A nanobody against a DUF2524 family protein

The target is a DUF2524 family protein from Bacillaceae, or possibly one domain of it. The site is a largely helical surface with an adjoining loop, where acidic side chains lie among leucines, a methionine and a tyrosine. All structures and effects on binding described here are computed predictions, not measurements.

Target sequence: MMAIYKQMDAMLSKVEETIAMARSEWEEGQKLEYYDQEEYSLLQQRINEVEDELSHLLRSTTPQQRVELERAQARLRQMQNAMILGQ

Starting nanobody: QVQLQESGGGLVQAGDSLRLSCAASGRTDSSWFMGWFRQAPGKEREFVAASRTFDLYADSVKGRFTISRNNAKNTVYLQMNSLKPEDTAVYYCVAATSLTRMMRRVPGEGPYWGQGTQVTVSS

The two are predicted to dock like this:
Amino acid sequence: MMAIYKQMDAMLSKVEETIAMARSEWEEGQKLEYYDQEEYSLLQQRINEVEDELSHLLRSTTPQQRVELERAQARLRQMQNAMILGQ
Amino acid sequence: QVQLQESGGGLVQAGDSLRLSCAASGRTDSSWFMGWFRQAPGKEREFVAASRTFDLYADSVKGRFTISRNNAKNTVYLQMNSLKPEDTAVYYCVAATSLTRMMRRVPGEGPYWGQGTQVTVSS
Repeated sequence: MMAIYKQMDAMLSKVEETIAMARSEWEEGQKLEYYDQEEYSLLQQRINEVEDELSHLLRSTTPQQRVELERAQARLRQMQNAMILGQ
Repeated sequence: QVQLQESGGGLVQAGDSLRLSCAASGRTDSSWFMGWFRQAPGKEREFVAASRTFDLYADSVKGRFTISRNNAKNTVYLQMNSLKPEDTAVYYCVAATSLTRMMRRVPGEGPYWGQGTQVTVSS
């Protein structure tokens, strides 16, 4: 059984890794000036999986604990929106 | 260089399971994506699944196929459950340093492909 603060730290690290990976892959694709729908869907699949895990963890936190998690959620959504608009 | 060797293909009935394996030799490591594409007769090669620190699936196989990986053995596996006749294809192992290189065939190193293993699912 993992302490809640260890779970939060792991979740925050996973969010940052996911954003960095998605940004890197998506920006490289934009430089090629062509759209690949399958790659976009796969990146969204990963982002959605991480967002689902984050949402699940949020349900087991107090309002005070969830401030950092809610900020991370907002950053994931911002990355998703940037990818949608860059289509 | 990277060499990939698939195994585990065969002829099965609809509803059966199969497990594919792909062993890599050469300079791959845990930072590489490893995965599977498939090609049915007369069709283009299509993405099936890929794995690094997380797993990705094509919609058509999600929930039925599970990719897994043993980094110590440099091997990737594809557990295929609830097989359907439309899963009939040659399955290719693939390795690449990025998802972009795996999916877009851009210039540079890789992606690397195995020789393929036939999976046939009869009704």

Numbering is sequential along each chain and follows no antibody scheme. At the start, the binder's framework Phe47 and CDR2 Leu56 rest on target Leu42. Also in CDR2, Phe54 lies against target Met21 and Arg46, and the Tyr57 backbone hydrogen-bonds to target Gln45. In CDR3, Leu99 and Thr100 hold target Glu25 through their backbones, Met103 meets target Glu38, Glu39 and Leu42, and Arg104 meets target Leu32 and Tyr34. Every mutation is in the binder and is made on the best design so far.

The first design, p.Thr53Ser/p.Ser98Thr/p.Pro111Ser, ranks far higher than the start and is carried forward. In CDR3, Ser98 only grazes target Glu25, whereas Thr98 leans on target Glu28 and hydrogen-bonds to it. Binder Arg101 settles against target Leu32, though near the like charge of target Lys31. Neither new serine has a lasting target contact, so Thr98 is the most visible change, but its contribution is not isolated.

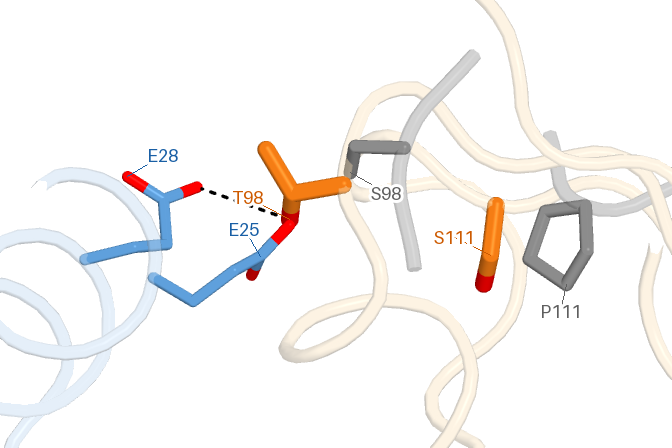
Mutations p.Ser98Thr/p.Pro111Ser with target Glu25 and Glu28, old side chains in gray, new ones in orange and target residues in blue. Dashes in these pictures mark polar contacts in a single prediction; the text follows the consensus of the predictions, so the two can differ.

With p.Phe54Trp/p.Thr100His/p.Met103Tyr, the design ranks far lower. Trp54 keeps the partners of phenylalanine, and Tyr103 adds target Asp36 to those of methionine. His100 reaches target Gly29 and Tyr34 but gives up threonine's side-chain hydrogen bonding to target Glu25. Binder Tyr57 and Thr98 also let go of target Gln45 and Glu28, respectively, suggesting that the combined bulk displaces neighbours.

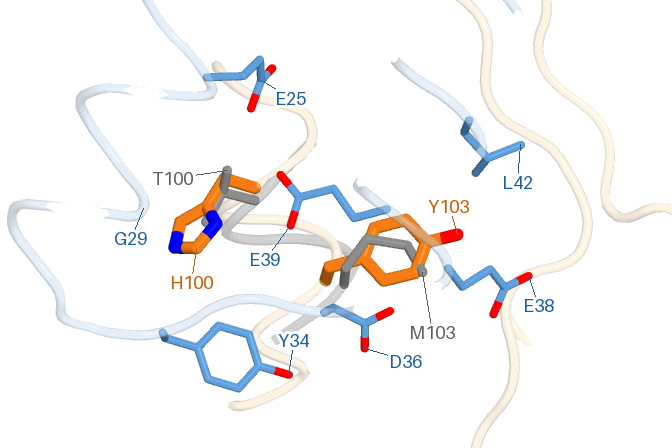
Mutations p.Thr100His/p.Met103Tyr with target residues including Glu25, Tyr34, Asp36 and Glu39.

The mutation p.Thr100Val ranks better and gives the new best design so far. Valine resembles threonine in shape, with a methyl in place of the hydroxyl. It forfeits side-chain hydrogen bonds to target Glu25 and Glu39, but keeps its backbone bond to Glu25 and fits against target Glu28, Tyr34 and Glu39. Binder Met103 gains target Asp36, while binder Thr98 loses its hydrogen bond. Possibly the hydroxyl's bonds do not repay the cost of taking it out of water.

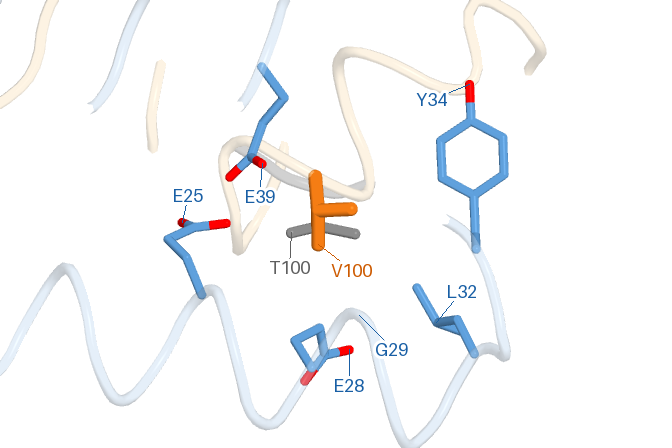
Mutation p.Thr100Val with target residues including Glu25, Glu28, Tyr34 and Glu39.

In CDR2, p.Arg52Tyr ranks about the same and is not retained. Arginine and tyrosine both merely brush target Met21, which may be why such different chemistry matters so little.

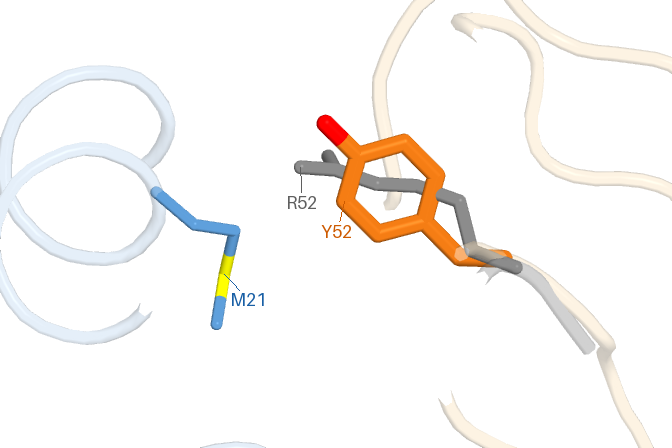
Mutation p.Arg52Tyr beside target Met21.

The design p.Asp55Arg/p.Tyr57Leu/p.Val100Tyr ranks far worse. Binder position 55 stays peripheral, and Leu57 lacks the backbone bond to target Gln45. Tyr100 trades target Tyr34 for Gly29 and Leu32, while binder Thr98 parts from target Glu28 and binder Arg101 from target Leu32. The ring may crowd CDR3, although the CDR2 changes could matter as much.

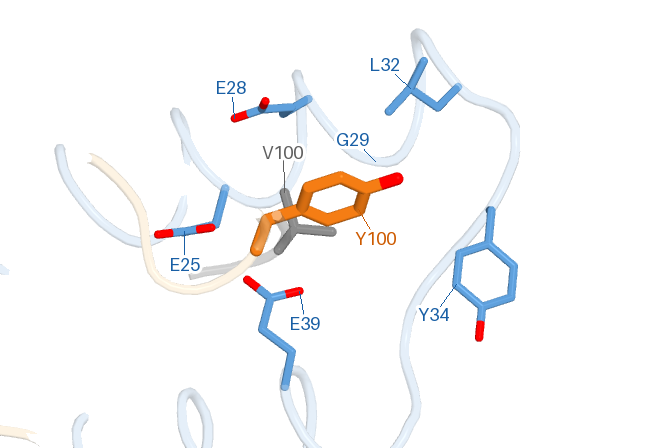
Mutation p.Val100Tyr with target residues including Gly29, Leu32 and Tyr34.

On its own, p.Leu56Arg ranks far lower. Leucine lies on target Leu42, but with arginine the nanobody docks differently, and the new side chain forms salt bridges with target Glu25 and Glu28 and a hydrogen bond with target Ser24. Pairing charges elsewhere apparently cannot make up for leaving the nonpolar patch.

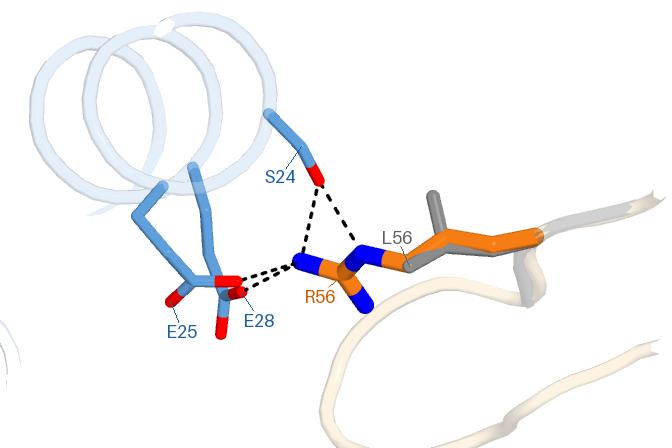
Mutation p.Leu56Arg with target Ser24, Glu25 and Glu28, the old binder laid onto the new pose.

Combining p.Phe54Ser/p.Val100Phe/p.Arg105Ala gives a design that ranks far worse. It removes the ring facing target Met21 and Arg46, enlarges binder position 100, and deletes the CDR3 charge that pairs with target Asp36 and Glu38. No reliable docking is predicted, so there are no new contacts to distinguish these causes.

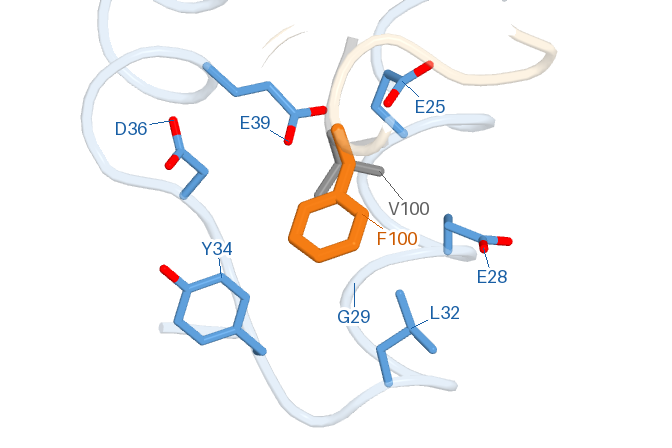
Mutation p.Val100Phe with target residues including Glu28, Tyr34 and Glu39.

In CDR3, p.Arg104Trp ranks lower. Arginine lies against target Tyr34, and tryptophan keeps that contact while adding target Leu32. However, binder Met103 comes away from target Leu42, so the rigid ring may gain its extra surface at a neighbour's expense.

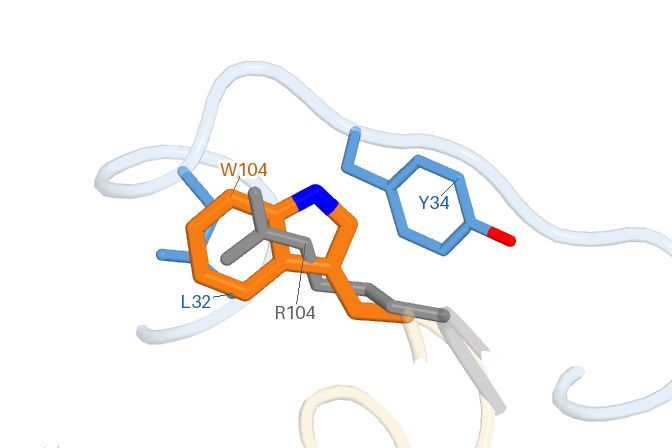
Mutation p.Arg104Trp beside target Leu32 and Tyr34.

The design with p.Arg101Tyr ranks worse. Arginine runs along target Glu28 and Leu32 and forms a salt bridge with the glutamate. Tyrosine touches both but offers only a neutral hydrogen bond, and binder Thr98 and Met103 lose target Glu28 and Asp36, respectively. The positive charge seems worth having even with target Lys31 nearby.

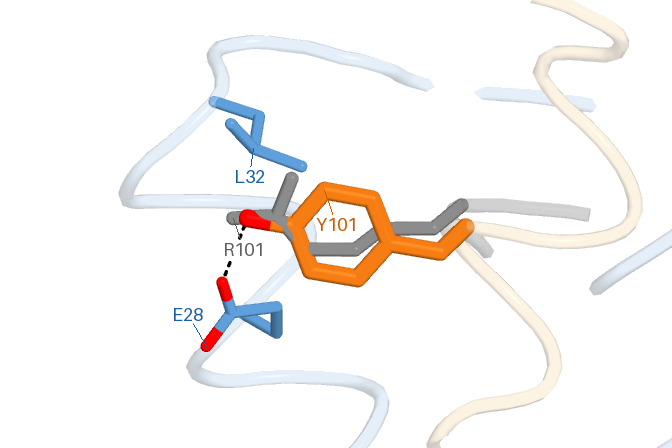
Mutation p.Arg101Tyr beside target Glu28 and Leu32.

With p.Phe54Leu/p.Tyr57Leu/p.Arg101Tyr, the nanobody ranks far lower. Leu54 adds target Glu17 and Thr18 to the partners of phenylalanine, but binder Leu56 shifts from target Leu42 to Arg46. Leu57 loses the backbone bond to target Gln45, and Tyr101 retains only target Leu32. Since p.Arg101Tyr alone costs less, the CDR2 mutations probably add to the decline.

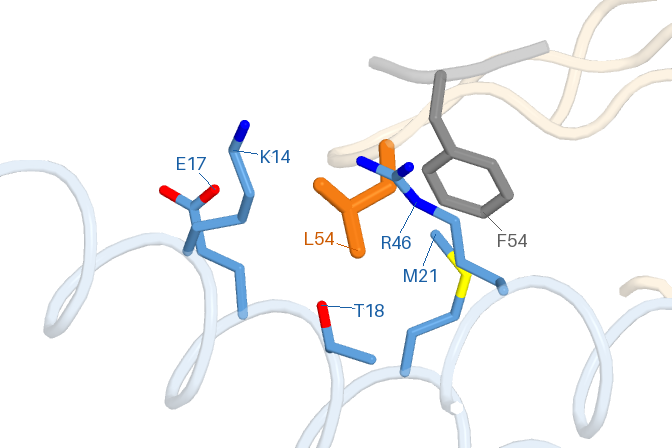
Mutation p.Phe54Leu with target residues including Glu17, Thr18, Met21 and Arg46.

The CDR3 mutation p.Leu99Arg ranks far worse. Leucine nestles against target Glu39, Leu42 and Leu43 while its backbone bonds to target Glu25. With arginine, the nanobody's placement becomes uncertain. Despite the surrounding glutamates, this spot appears to need a nonpolar side chain.

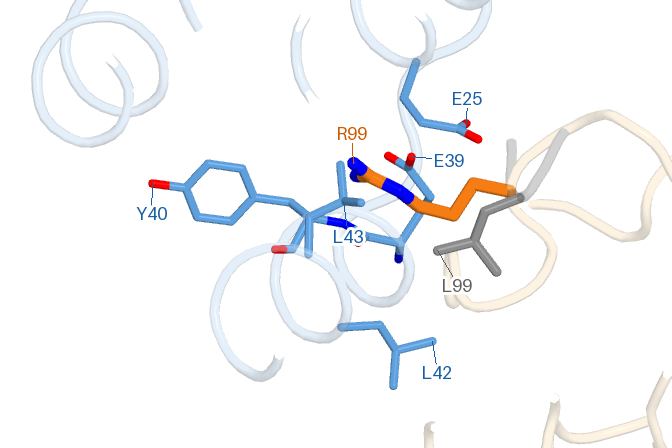
Mutation p.Leu99Arg laid onto the earlier pose, with target residues including Glu39, Leu42 and Leu43.

Introducing p.Arg101Ser makes the design rank lower. Serine is short and neutral, so it only skims target Glu28 and Leu32 and cannot form arginine's salt bridge. Tyrosine shares that last defect, which supports a role for the charge.

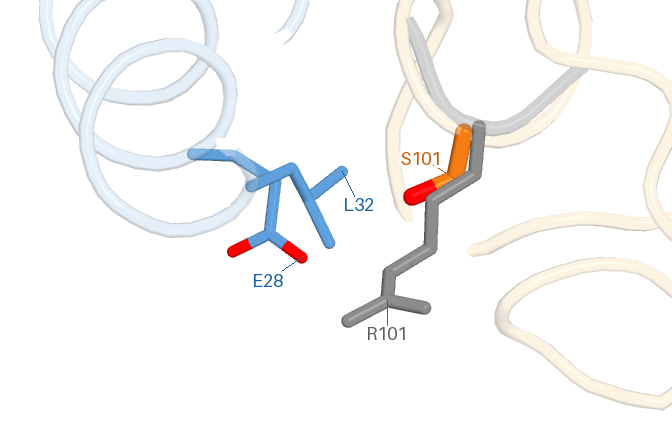
Mutation p.Arg101Ser beside target Glu28 and Leu32.

The design carrying p.Leu99Lys ranks far lower. Leucine's fit against target Leu42 and Leu43 gives way to a complex too uncertain to interpret. As with arginine, the likely difficulty is burying a charge against hydrocarbon.

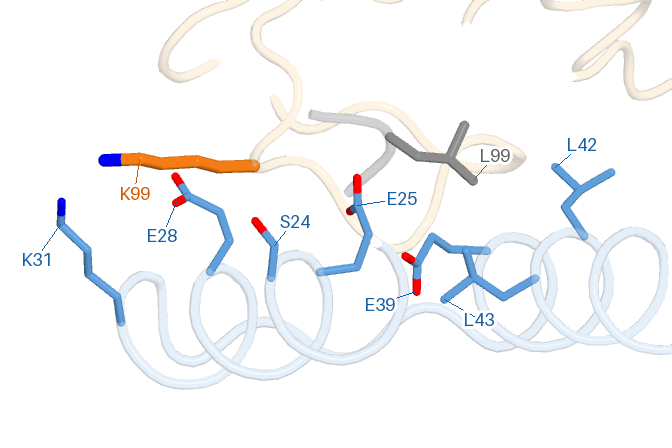
Mutation p.Leu99Lys laid onto the earlier pose, with target residues including Glu25, Glu39, Leu42 and Leu43.

Together, p.Leu56Phe/p.Thr98Leu/p.Leu99Phe rank far worse. Phe56 extends from target Leu42 to Leu43, and Leu98 spreads from target Glu28 to Ser24 and Glu25. Yet Phe99 misses target Leu43, binder Met103 leaves target Leu42, and binder Tyr57 loses its bond to target Gln45. More hydrophobic bulk seems a poor substitute for matching shape, though no single mutation can be blamed.

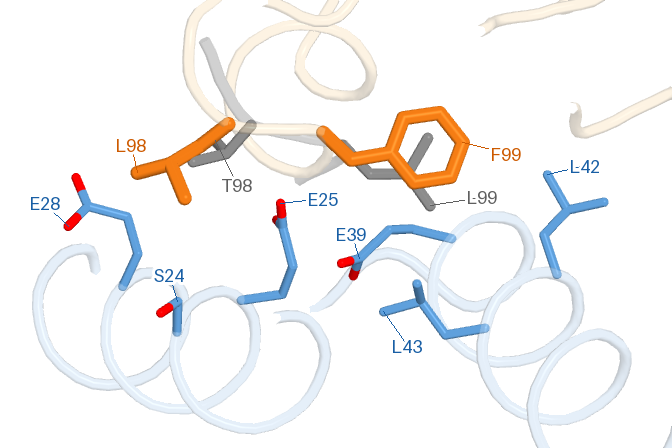
Mutations p.Thr98Leu/p.Leu99Phe with target Ser24, Glu25, Glu28, Glu39, Leu42 and Leu43.

With p.Leu99Ile, the design ranks worse. Isoleucine keeps the backbone bond and touches target Glu25 and Glu39, but no longer target Leu42 or Leu43. Binder Thr98 regains its hydrogen bond to target Glu28, while binder Met103 loses target Asp36 and Leu42, and binder Arg105 its salt bridge to that aspartate. Because the two isomers are similarly nonpolar, the position of the branch probably makes the difference.

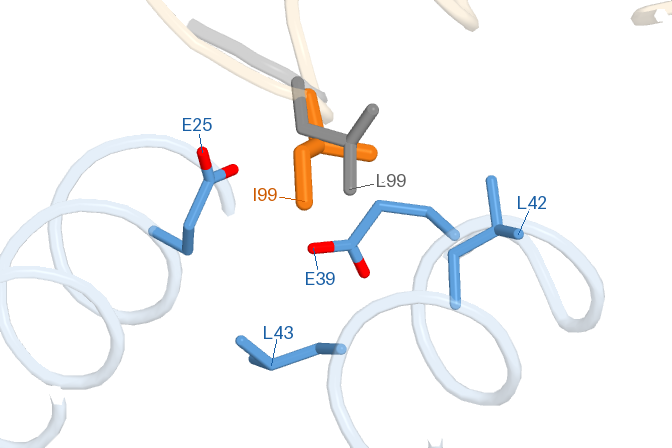
Mutation p.Leu99Ile with target Glu25, Glu39, Leu42 and Leu43.

The combination p.Phe54Asn/p.Leu99Lys/p.Arg101Tyr ranks far lower. It replaces the groups facing target Met21, Leu43 and Glu28, respectively, and yields no dependable pose. Lys99 alone has the same effect, so little can be learned about Asn54.

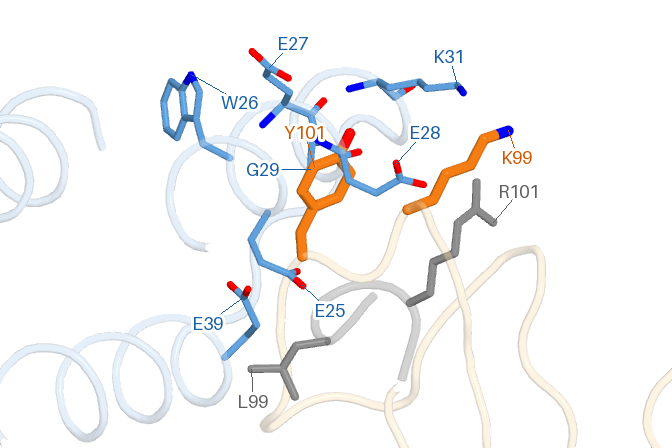
Mutations p.Leu99Lys/p.Arg101Tyr laid onto the earlier pose, with target residues including Glu25, Glu28 and Glu39.

In CDR2, p.Leu56Met ranks about level with the best design so far and is not adopted. Methionine covers target Leu42 as leucine does, suggesting that a flexible nonpolar chain of similar size suffices. Target Gln45 exchanges its hydrogen bond with binder Tyr57 for one with binder Lys62.

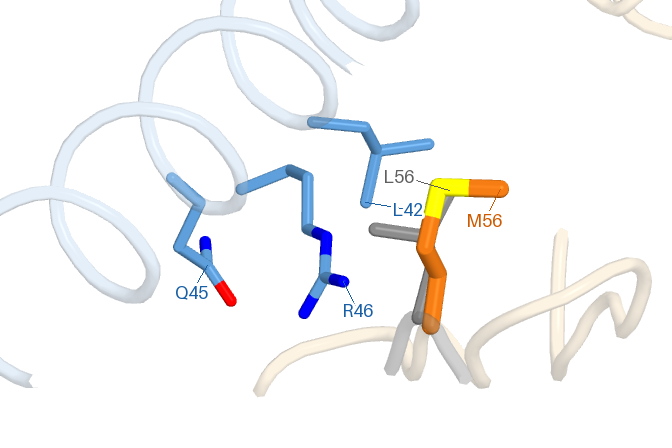
Mutation p.Leu56Met with target Leu42, Gln45 and Arg46.

The design p.Phe33Asn/p.Val100His/p.Arg105Phe ranks far worse. Position 33 in CDR1 remains marginal to the interface. His100 hydrogen-bonds to target Glu39, which valine only touches, but binder Met103 loses its backbone bond to target Tyr34. Phe105 finds no lasting partner where arginine pairs with target Asp36 and Glu38. The missing salt bridges are a plausible cause, though not an isolated one.

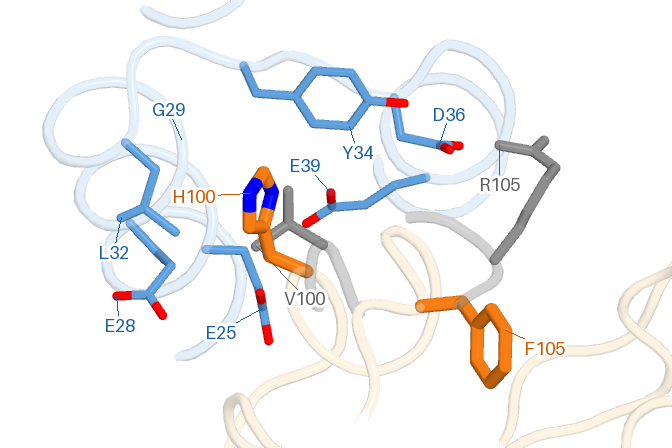
Mutations p.Val100His/p.Arg105Phe with target residues including Tyr34, Asp36 and Glu39.

With p.Leu99Gly/p.Arg104Pro/p.Arg105Asn, the nanobody ranks far lower. It loses the leucine against target Leu42 and Leu43, the arginine on target Tyr34 and the charge facing target Asp36 and Glu38. Glycine and proline may also reshape CDR3, but the predicted complex is too uncertain to tell.

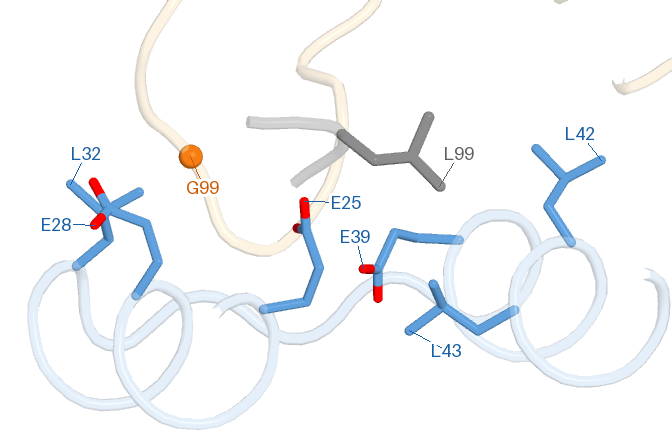
Mutation p.Leu99Gly laid onto the earlier pose, with target residues including Glu39, Leu42 and Leu43.

The best design overall is p.Thr53Ser/p.Ser98Thr/p.Thr100Val/p.Pro111Ser. It ranks far higher than the start, and its interface is predicted with confidence.

Final sequence: QVQLQESGGGLVQAGDSLRLSCAASGRTDSSWFMGWFRQAPGKEREFVAASRSFDLYADSVKGRFTISRNNAKNTVYLQMNSLKPEDTAVYYCVAATTLVRMMRRVPGEGSYWGQGTQVTVSS

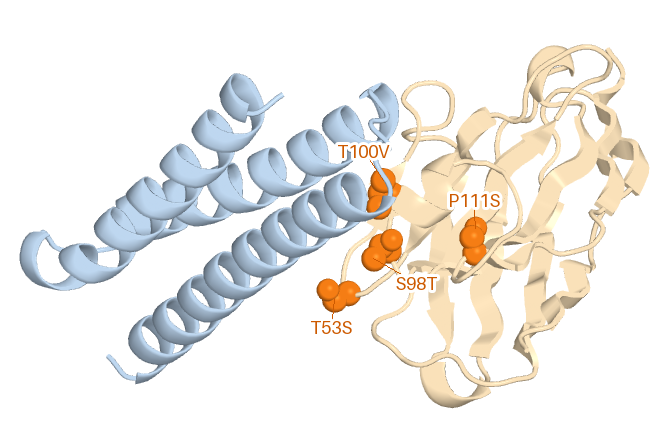
The whole final complex, target in pale blue and binder in pale orange, with side chains that differ from the start as orange spheres.

Against this target, the predictions favor a CDR3 with a closely fitted nonpolar centre and positive charges on its flanks. Binder position 99 is best served by leucine, which reaches target Leu42 and Leu43, and position 100 by valine, with both backbones bonding to target Glu25. Arginine is preferred at binder position 101, paired with target Glu28, and at 104, against target Tyr34. In CDR2, position 56 takes leucine or methionine to cover target Leu42 alongside framework Phe47.

The favored interface also places binder Phe54 on target Met21 and Arg46, the Tyr57 backbone at target Gln45, Thr98 on target Glu28, Met103 across target Asp36 to Leu42, and Arg105 by target Asp36 and Glu38. These preferences are less certain, because those binder positions change only in combinations.

The predictions disfavor a positive charge at binder position 56 or 99, however acidic the site looks, as well as isoleucine at 99, loss of the charge at 101 and tryptophan at 104. Every design with a ring at position 100 ranks far lower, though each carries other mutations too. Added contacts are a poor guide to predicted binding when they come at the cost of the fit around target Leu42 and Leu43.